The binder covers a patch of a STAS/SEC14 domain-containing protein from an unclassified Aureispira, where a helix, several strands and neighboring loops meet. The starting binder is a helical minibinder of 74 residues. Every structure and every effect on binding described here comes from computational modelling, not from measurement.

Target sequence: MYIVERKDYGVKITFAGFIREKEMKAWQLEMVKLLKTLPDKFGMLIDMREMKAIPAESQQILMATQKIFKPHVLRSASITAAAITNMQFKRMGDKTKVNETKIFINALEVPNWEEVGETWIVKGTAPEEEGDA

Starting binder, the initial running best: SELEELLNNPNDPPAQKAEKQEIQRSYQEKMEQLRQFAVEEGMSPEEYAREMSILQIMRSMIMLDIDDEFDALQ

Backbone model:
Amino acid sequence: MYIVERKDYGVKITFAGFIREKEMKAWQLEMVKLLKTLPDKFGMLIDMREMKAIPAESQQILMATQKIFKPHVLRSASITAAAITNMQFKRMGDKTKVNETKIFINALEVPNWEEVGETWIVKGTAPEEEGDA
Amino acid sequence: SELEELLNNPNDPPAQKAEKQEIQRSYQEKMEQLRQFAVEEGMSPEEYAREMSILQIMRSMIMLDIDDEFDALQ
């Protein structure tokens, strides 16, 4: 299932359970409609903590939707809860600039993940994990 | 596929293409590490599939961000 919420910073998306092609298409249509009512630039929080494996067809729709939204997303935070993918990636290869607009937060390591994600989205502060200098 | 289109865009400048290739190589390595961990720790098929999906989604998001980064620099 999915939940889409308007927030002061922009949009919060929650994905939970299995999301098959038809449900992901419904989500995409809702996102496209929502985009027409959002400001030109906004922030995005994507909560995937309870998302299960999704089929390739659903992943393709997710990617196509992200492509539509990308020009409008000032900063985003994506939240996971996964044992192996739990590393917080600032950017792939420290030489890229991707982490200037996007972070990944593992909720298993960051209990206040929503506050951390919102601070990144609103302030553009590159958050460090608690205990980093 | 969408990933193949992103990786094989003939209009990508060499630096942009190189960055996408580096991300692809790095995520292939992470996926191999996940496979080895699943065998070693006895990860359930459901948990393995879930973590693989997360890696695939993260790779796709980064690939799209690389396009936006280079467009902003143009």
């Amino acid at each position: 299932m999915y939940i889409v919420e308007r927030k002061d910073y922009g949009v919060k998306i929650t994905f939970a359970g299995f999301i098959r092609e038809k449900e992901m298409k419904a989500w995409q249509l809702e996102m496209v409609k929502l985009l027409k009512t959002l400001p030109d630039k906004f922030g995005m929080l994507i909560d995937m903590r309870e998302m299960k494996a999704i089929p390739a067809e659903s992943q393709q729709i997710l990617m196509a939707t992200q492509k539509i939204f990308k020009p409008h997303v000032l900063r985003s935070a994506s939240i996971t809860a996964a044992a192996i993918t739990n590393m917080q990636f600032k950017r792939m290869g420290d030489k890229t600039k991707v982490n200037e607009t996007k972070i990944f937060i593992n909720a298993l390591e960051v209990p206040n993940w929503e506050e951390v994600g919102e601070t990144w989205i609103v302030k553009g502060t590159a958050p460090e994990e608690e205990g980093d200098a | 596929s969408e990933l193949e289109e992103l990786l094989n865009n003939p209009n990508d400048p060499p630096a942009q293409k190189a960055e996408k290739q580096e991300i692809q190589r790095s995520y292939q390595e992470k996926m191999e590490q996940l496979r080895q961990f699943a065998v070693e720790e006895g990860m359930s098929p459901e948990e393995y599939a879930r973590e693989m999906s997360i890696l695939q989604i993260m790779r796709s998001m980064i690939m799209l961000d690389i396009d936006d980064e280079f467009d902003a620099l143009q």

What follows from changing glutamine 56 to asparagine in the binder's third helix?

Prediction: Binding is expected to stay about the same. Gln56 hydrogen-bonds to target Gln59, which the shorter asparagine hardly reaches, so that bond seems dispensable. The replacement is not kept.

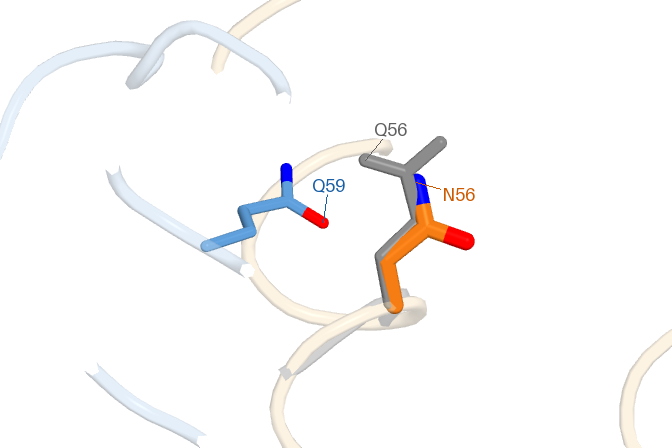
Glutamine 56 to asparagine beside target Gln59, with the old side chain gray, the new one orange and target residues blue. These views use one predicted model apiece and draw its polar contacts as dashes; the discussion ignores those that don't recur across predictions.

How does glutamate 69 to glutamine, farther along that helix, fare?

Prediction: The model finds little difference. Glu69 rests against target Lys97, while the uncharged glutamine only grazes target Val98. The charge appears to add little in this pose, and the starting binder stays.

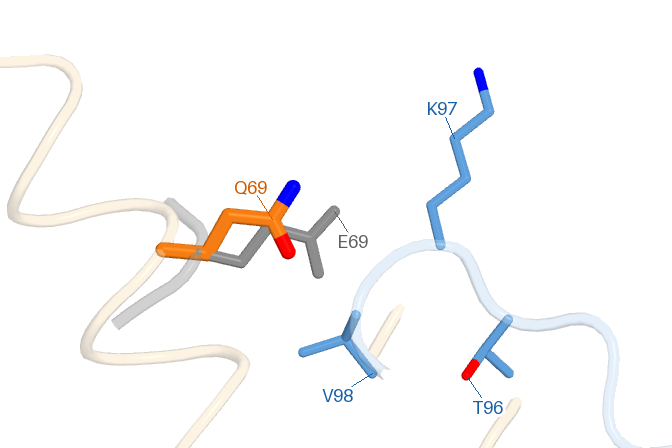
Glutamate 69 to glutamine, with target Thr96, Lys97 and Val98.

What about isoleucine 54 to phenylalanine with glutamate 69 to aspartate, both in the third helix?

Prediction: No real change is expected, so neither is kept. Ile54 lies against target Thr80 and Thr85; the larger ring keeps Thr80 and trades Thr85 for Met51 and Ala82. The shorter Asp69 nearly loses target Lys97.

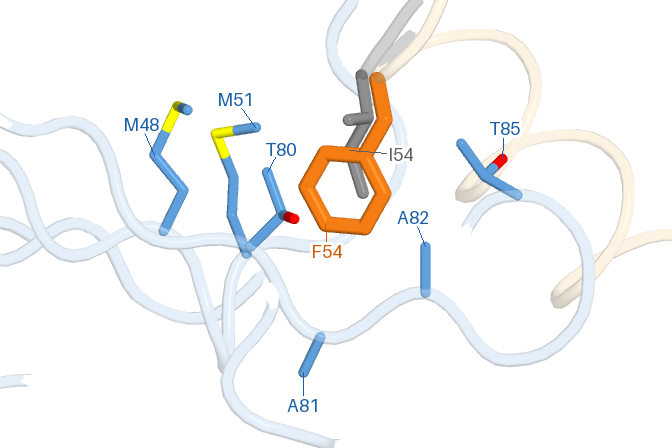
Isoleucine 54 to phenylalanine, with target Met51, Thr80, Ala82 and Thr85.

Does leucine 3 to phenylalanine, in the first helix, make a difference?

Prediction: By the model, hardly any. Leu3 has no lasting target contact, and the ring merely brushes target Met63, probably burying too little surface to matter. Leucine stays.

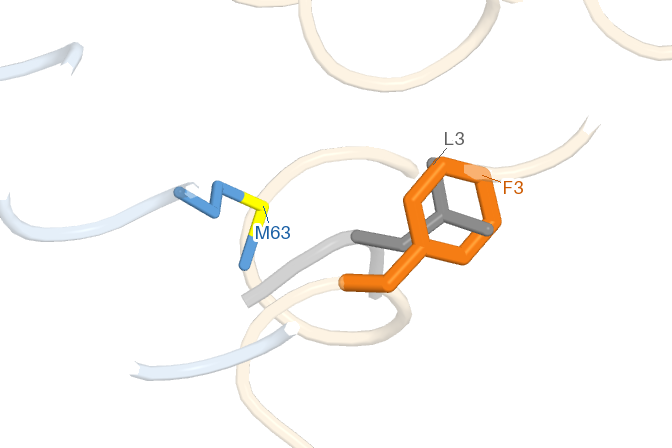
Leucine 3 to phenylalanine near target Met63.

What is the effect of alanine 49 to glutamate in the third helix?

Prediction: This design is about as likely to bind as the running best, which stands. Both side chains only skim target Ala53, and the new charge finds no target partner.

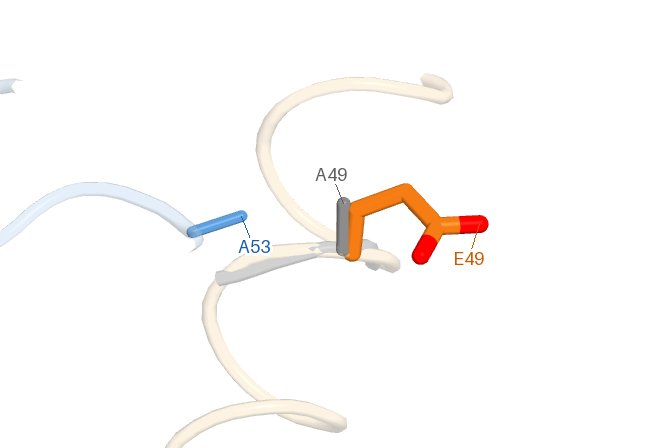
Alanine 49 to glutamate near target Ala53.

Next door, what does arginine 50 to leucine do?

Prediction: Modelled binding is essentially level, and arginine stays. Arg50 hydrogen-bonds to the backbone of target Arg49, Met51 and Ala81 and leans on Lys52. Leucine cannot make those side-chain bonds, but its packing against target Met51 and Lys52 may compensate.

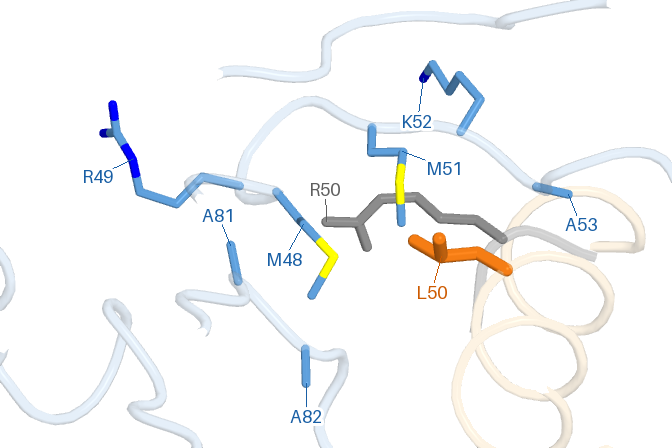
Arginine 50 to leucine, with target Arg49, Met51, Lys52 and Ala81.

How does a design with tyrosine 27 to isoleucine in the second helix and arginine 50 to tryptophan compare?

Prediction: The pair is expected to hurt and is dropped. Tyr27 had rested on target Met92 and Arg50 had bonded to the target's loops. The new design cannot be placed reliably on the target, so contacts offer no explanation, and either replacement could be responsible.

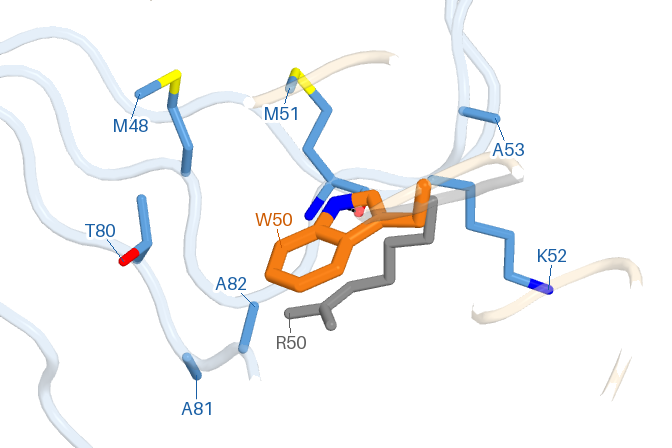
Arginine 50 to tryptophan, with target Met51, Lys52 and Ala81.

What happens with leucine 55 to tyrosine in the third helix?

Prediction: This design is far more likely to bind, by the model, and becomes the running best. Leu55 sits against target Thr85, whereas tyrosine only brushes target Asn86 and Phe89, too little to explain the gain. Elsewhere, binder Glu19 gains a salt bridge with target Arg91 and contact with Met92, and binder Ile23 meets target Phe89. The larger ring may favor a different fit of this target loop against the second helix.

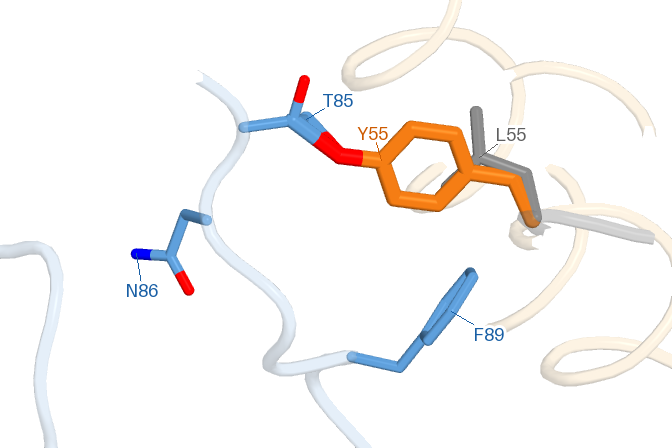
Leucine 55 to tyrosine, with target Thr85, Asn86 and Phe89.

How does the new running best respond to glutamate 19 to aspartate in the second helix?

Prediction: The replacement is expected to hurt greatly and is discarded. Aspartate loses target Arg91 and Met92 and only grazes Thr96, while binder Ile23 loses target Phe89. The charge is unchanged, so glutamate's extra reach is probably what counts.

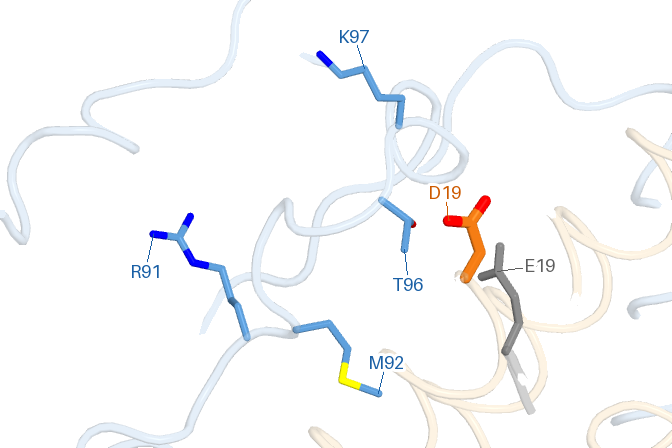
Glutamate 19 to aspartate, with target Arg91, Met92 and Thr96.

What comes of phenylalanine 37 to leucine in the second helix with serine 60 to alanine in the third?

Prediction: Together they are expected to help, and both join the running best. Phe37 touches target Ile84; the smaller leucine meets Ala83 instead, and binder Tyr55 now reaches Ile84. Ala60 settles against target Met63, where serine had no persistent contact. Alanine suits both a helix and a nonpolar neighbor, but the credit cannot be divided.

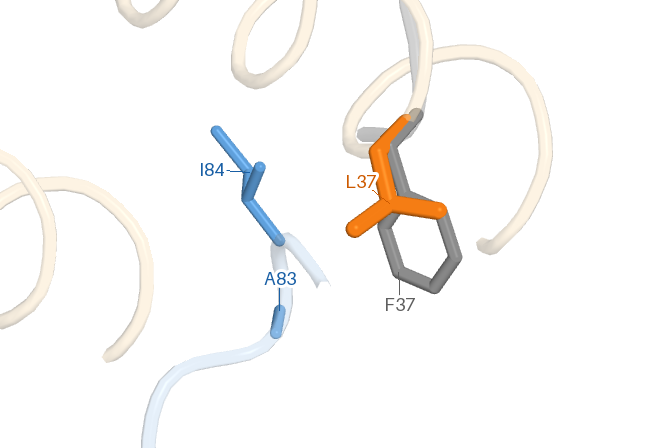
Phenylalanine 37 to leucine, with target Ala83 and Ile84.

And leucine 64 to phenylalanine, in the third helix?

Prediction: The model makes this design less likely to bind, so leucine stays. Leu64 lies along target Lys67 and Lys70, while the ring contacts Met63 instead. A branched aliphatic side chain may fit the lysines' hydrocarbon stems better.

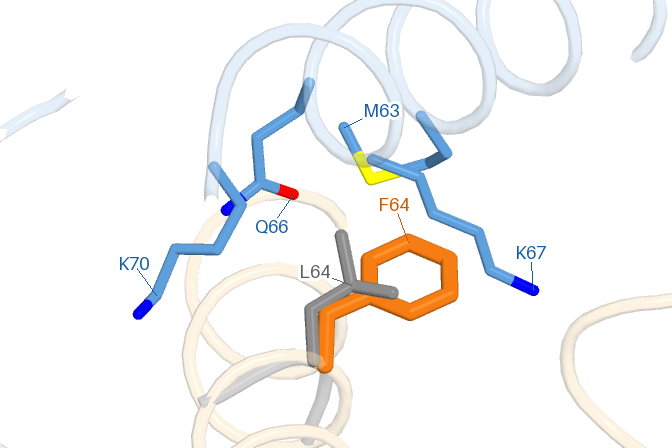
Leucine 64 to phenylalanine, with target Met63, Lys67 and Lys70.

What does glutamate 51 to glutamine do in the same helix?

Prediction: It is expected to help and enters the running best. Both residues contact target Ala82 and Ala83 and bond to the Ala83 backbone, but glutamine also bonds to the Ala81 backbone. An amide can donate hydrogen bonds as well as accept them, which plausibly suits this loop. Binder Tyr55 also gains a bond to the backbone of target Ile84.

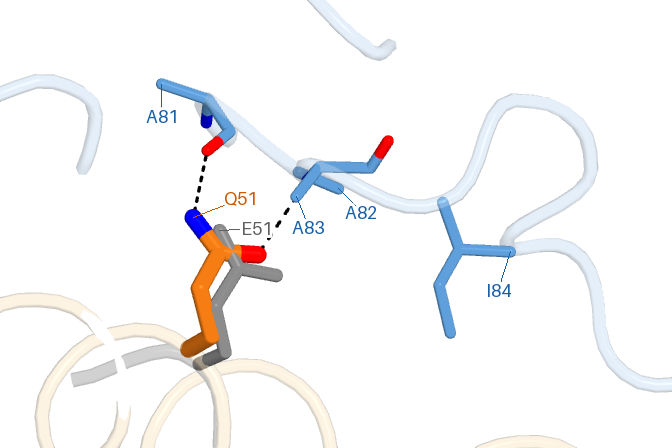
Glutamate 51 to glutamine, with target Ala81, Ala82, Ala83 and Ile84.

How does aspartate 68 to alanine, late in the third helix, turn out?

Prediction: Binding is expected to be much the same, and aspartate stays. Alanine gives up the salt bridge with target Lys70 but still touches that residue. The bridge seems expendable, perhaps because binder Asp65 also pairs with Lys70.

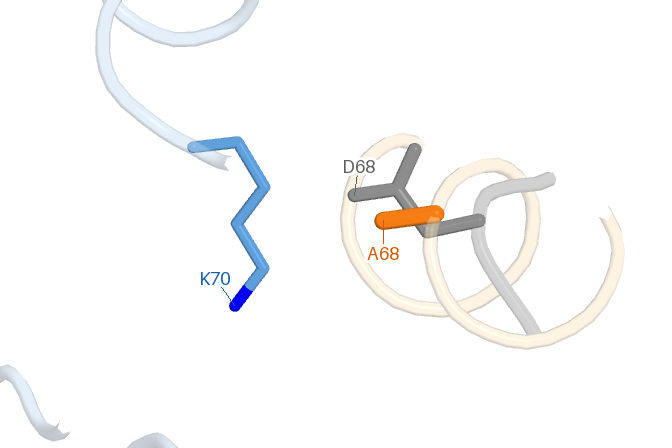
Aspartate 68 to alanine beside target Lys70.

What about lysine 30 to arginine in the second helix with aspartate 68 to proline?

Prediction: Binding becomes far less likely in the model, and both are dropped. Lys30 bonds to the backbone of target Asn86 and Gln88 and lies against Met87 and Phe89; arginine only rests on Gln88. Pro68 loses target Lys70, and binder Glu19 loses target Arg91. Since alanine is tolerated at 68, proline may distort the helix, though arginine could equally be at fault.

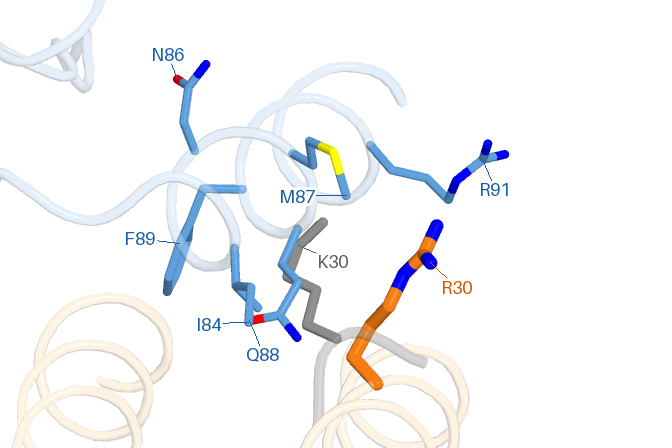
Lysine 30 to arginine, with target Asn86, Met87, Gln88 and Phe89.

How do serine 1 to histidine at the binder's tip and leucine 34 to glutamine in the second helix fare?

Prediction: They are expected to hurt badly, and neither is kept. Ser1 grazes target Gln60, and histidine holds no contact. Gln34 touches target Ile84 more than leucine does, yet binder Leu37 and Gln51 both lose target Ala83. A polar residue at 34 may unsettle this nonpolar corner, though its effect is not isolated.

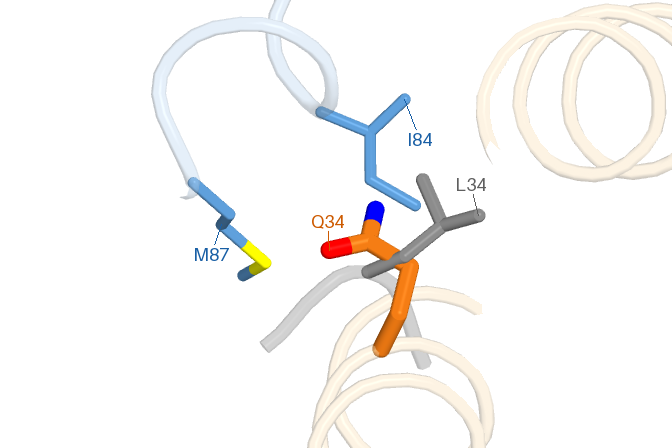
Leucine 34 to glutamine, with target Ile84 and Met87.

What results from aspartate 68 to proline with glutamate 69 to alanine?

Prediction: This design is much less likely to bind, by the model, and the running best stands. The salt bridges from Asp68 to target Lys70 and from Glu69 to target Arg91 both vanish, and binder Ser26 and Tyr27 lose target Phe89. Proline is again a suspect, but Glu69 may matter too: its tolerated replacements came before it paired with Arg91.

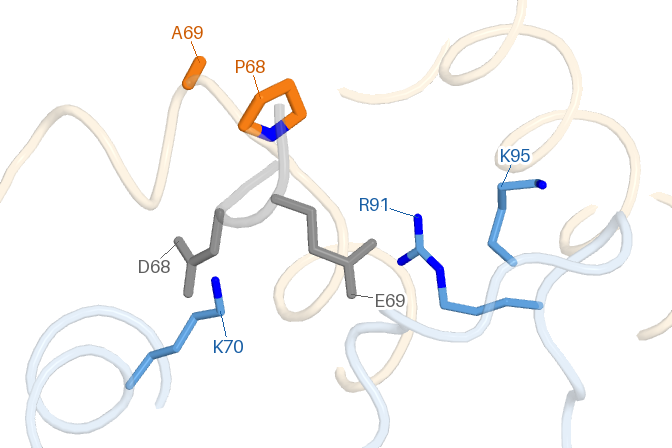
Aspartate 68 to proline and glutamate 69 to alanine, with target Lys70, Arg91 and Lys95.

The best design overall carries leucine 55 to tyrosine, phenylalanine 37 to leucine, serine 60 to alanine and glutamate 51 to glutamine. Its interface is modelled with confidence, and it is predicted to be far more likely to bind than the start.

Final binder: SELEELLNNPNDPPAQKAEKQEIQRSYQEKMEQLRQLAVEEGMSPEEYARQMSIYQIMRAMIMLDIDDEFDALQ

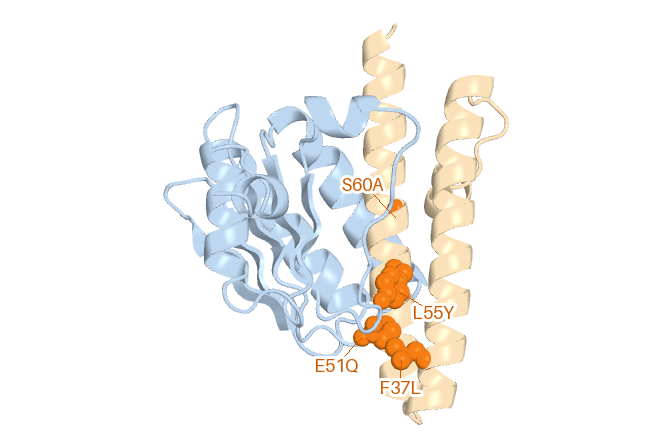
The final complex, with the target pale blue, the binder pale orange and side chains that differ from the start as orange spheres.

For this target, the predictions favor a close fit along its loop from Ala81 to Met92. On the binder, that means tyrosine at 55, finally lying against target Ala82, Ile84 and Met87, an amide at 51 for the loop's backbone, and a full-length glutamate at 19 for target Arg91. Binder Lys30 also bonds to that loop, while Ile23, Tyr27, Met58 and Ile62 surround target Phe89. Along the target's helix, the predictions favor leucine at binder position 64. Alanine at 60 and leucine at 37 are supported as a pair.

Binder positions 3, 49 and 56 tolerate the replacements tried, as do 50 with leucine and 68 with alanine. The predictions argue against aspartate at 19 and phenylalanine at 64. Less certainly, because each comes with a second replacement, they also disfavor proline at 68, glutamine at 34, arginine at 30, isoleucine at 27 and tryptophan at 50.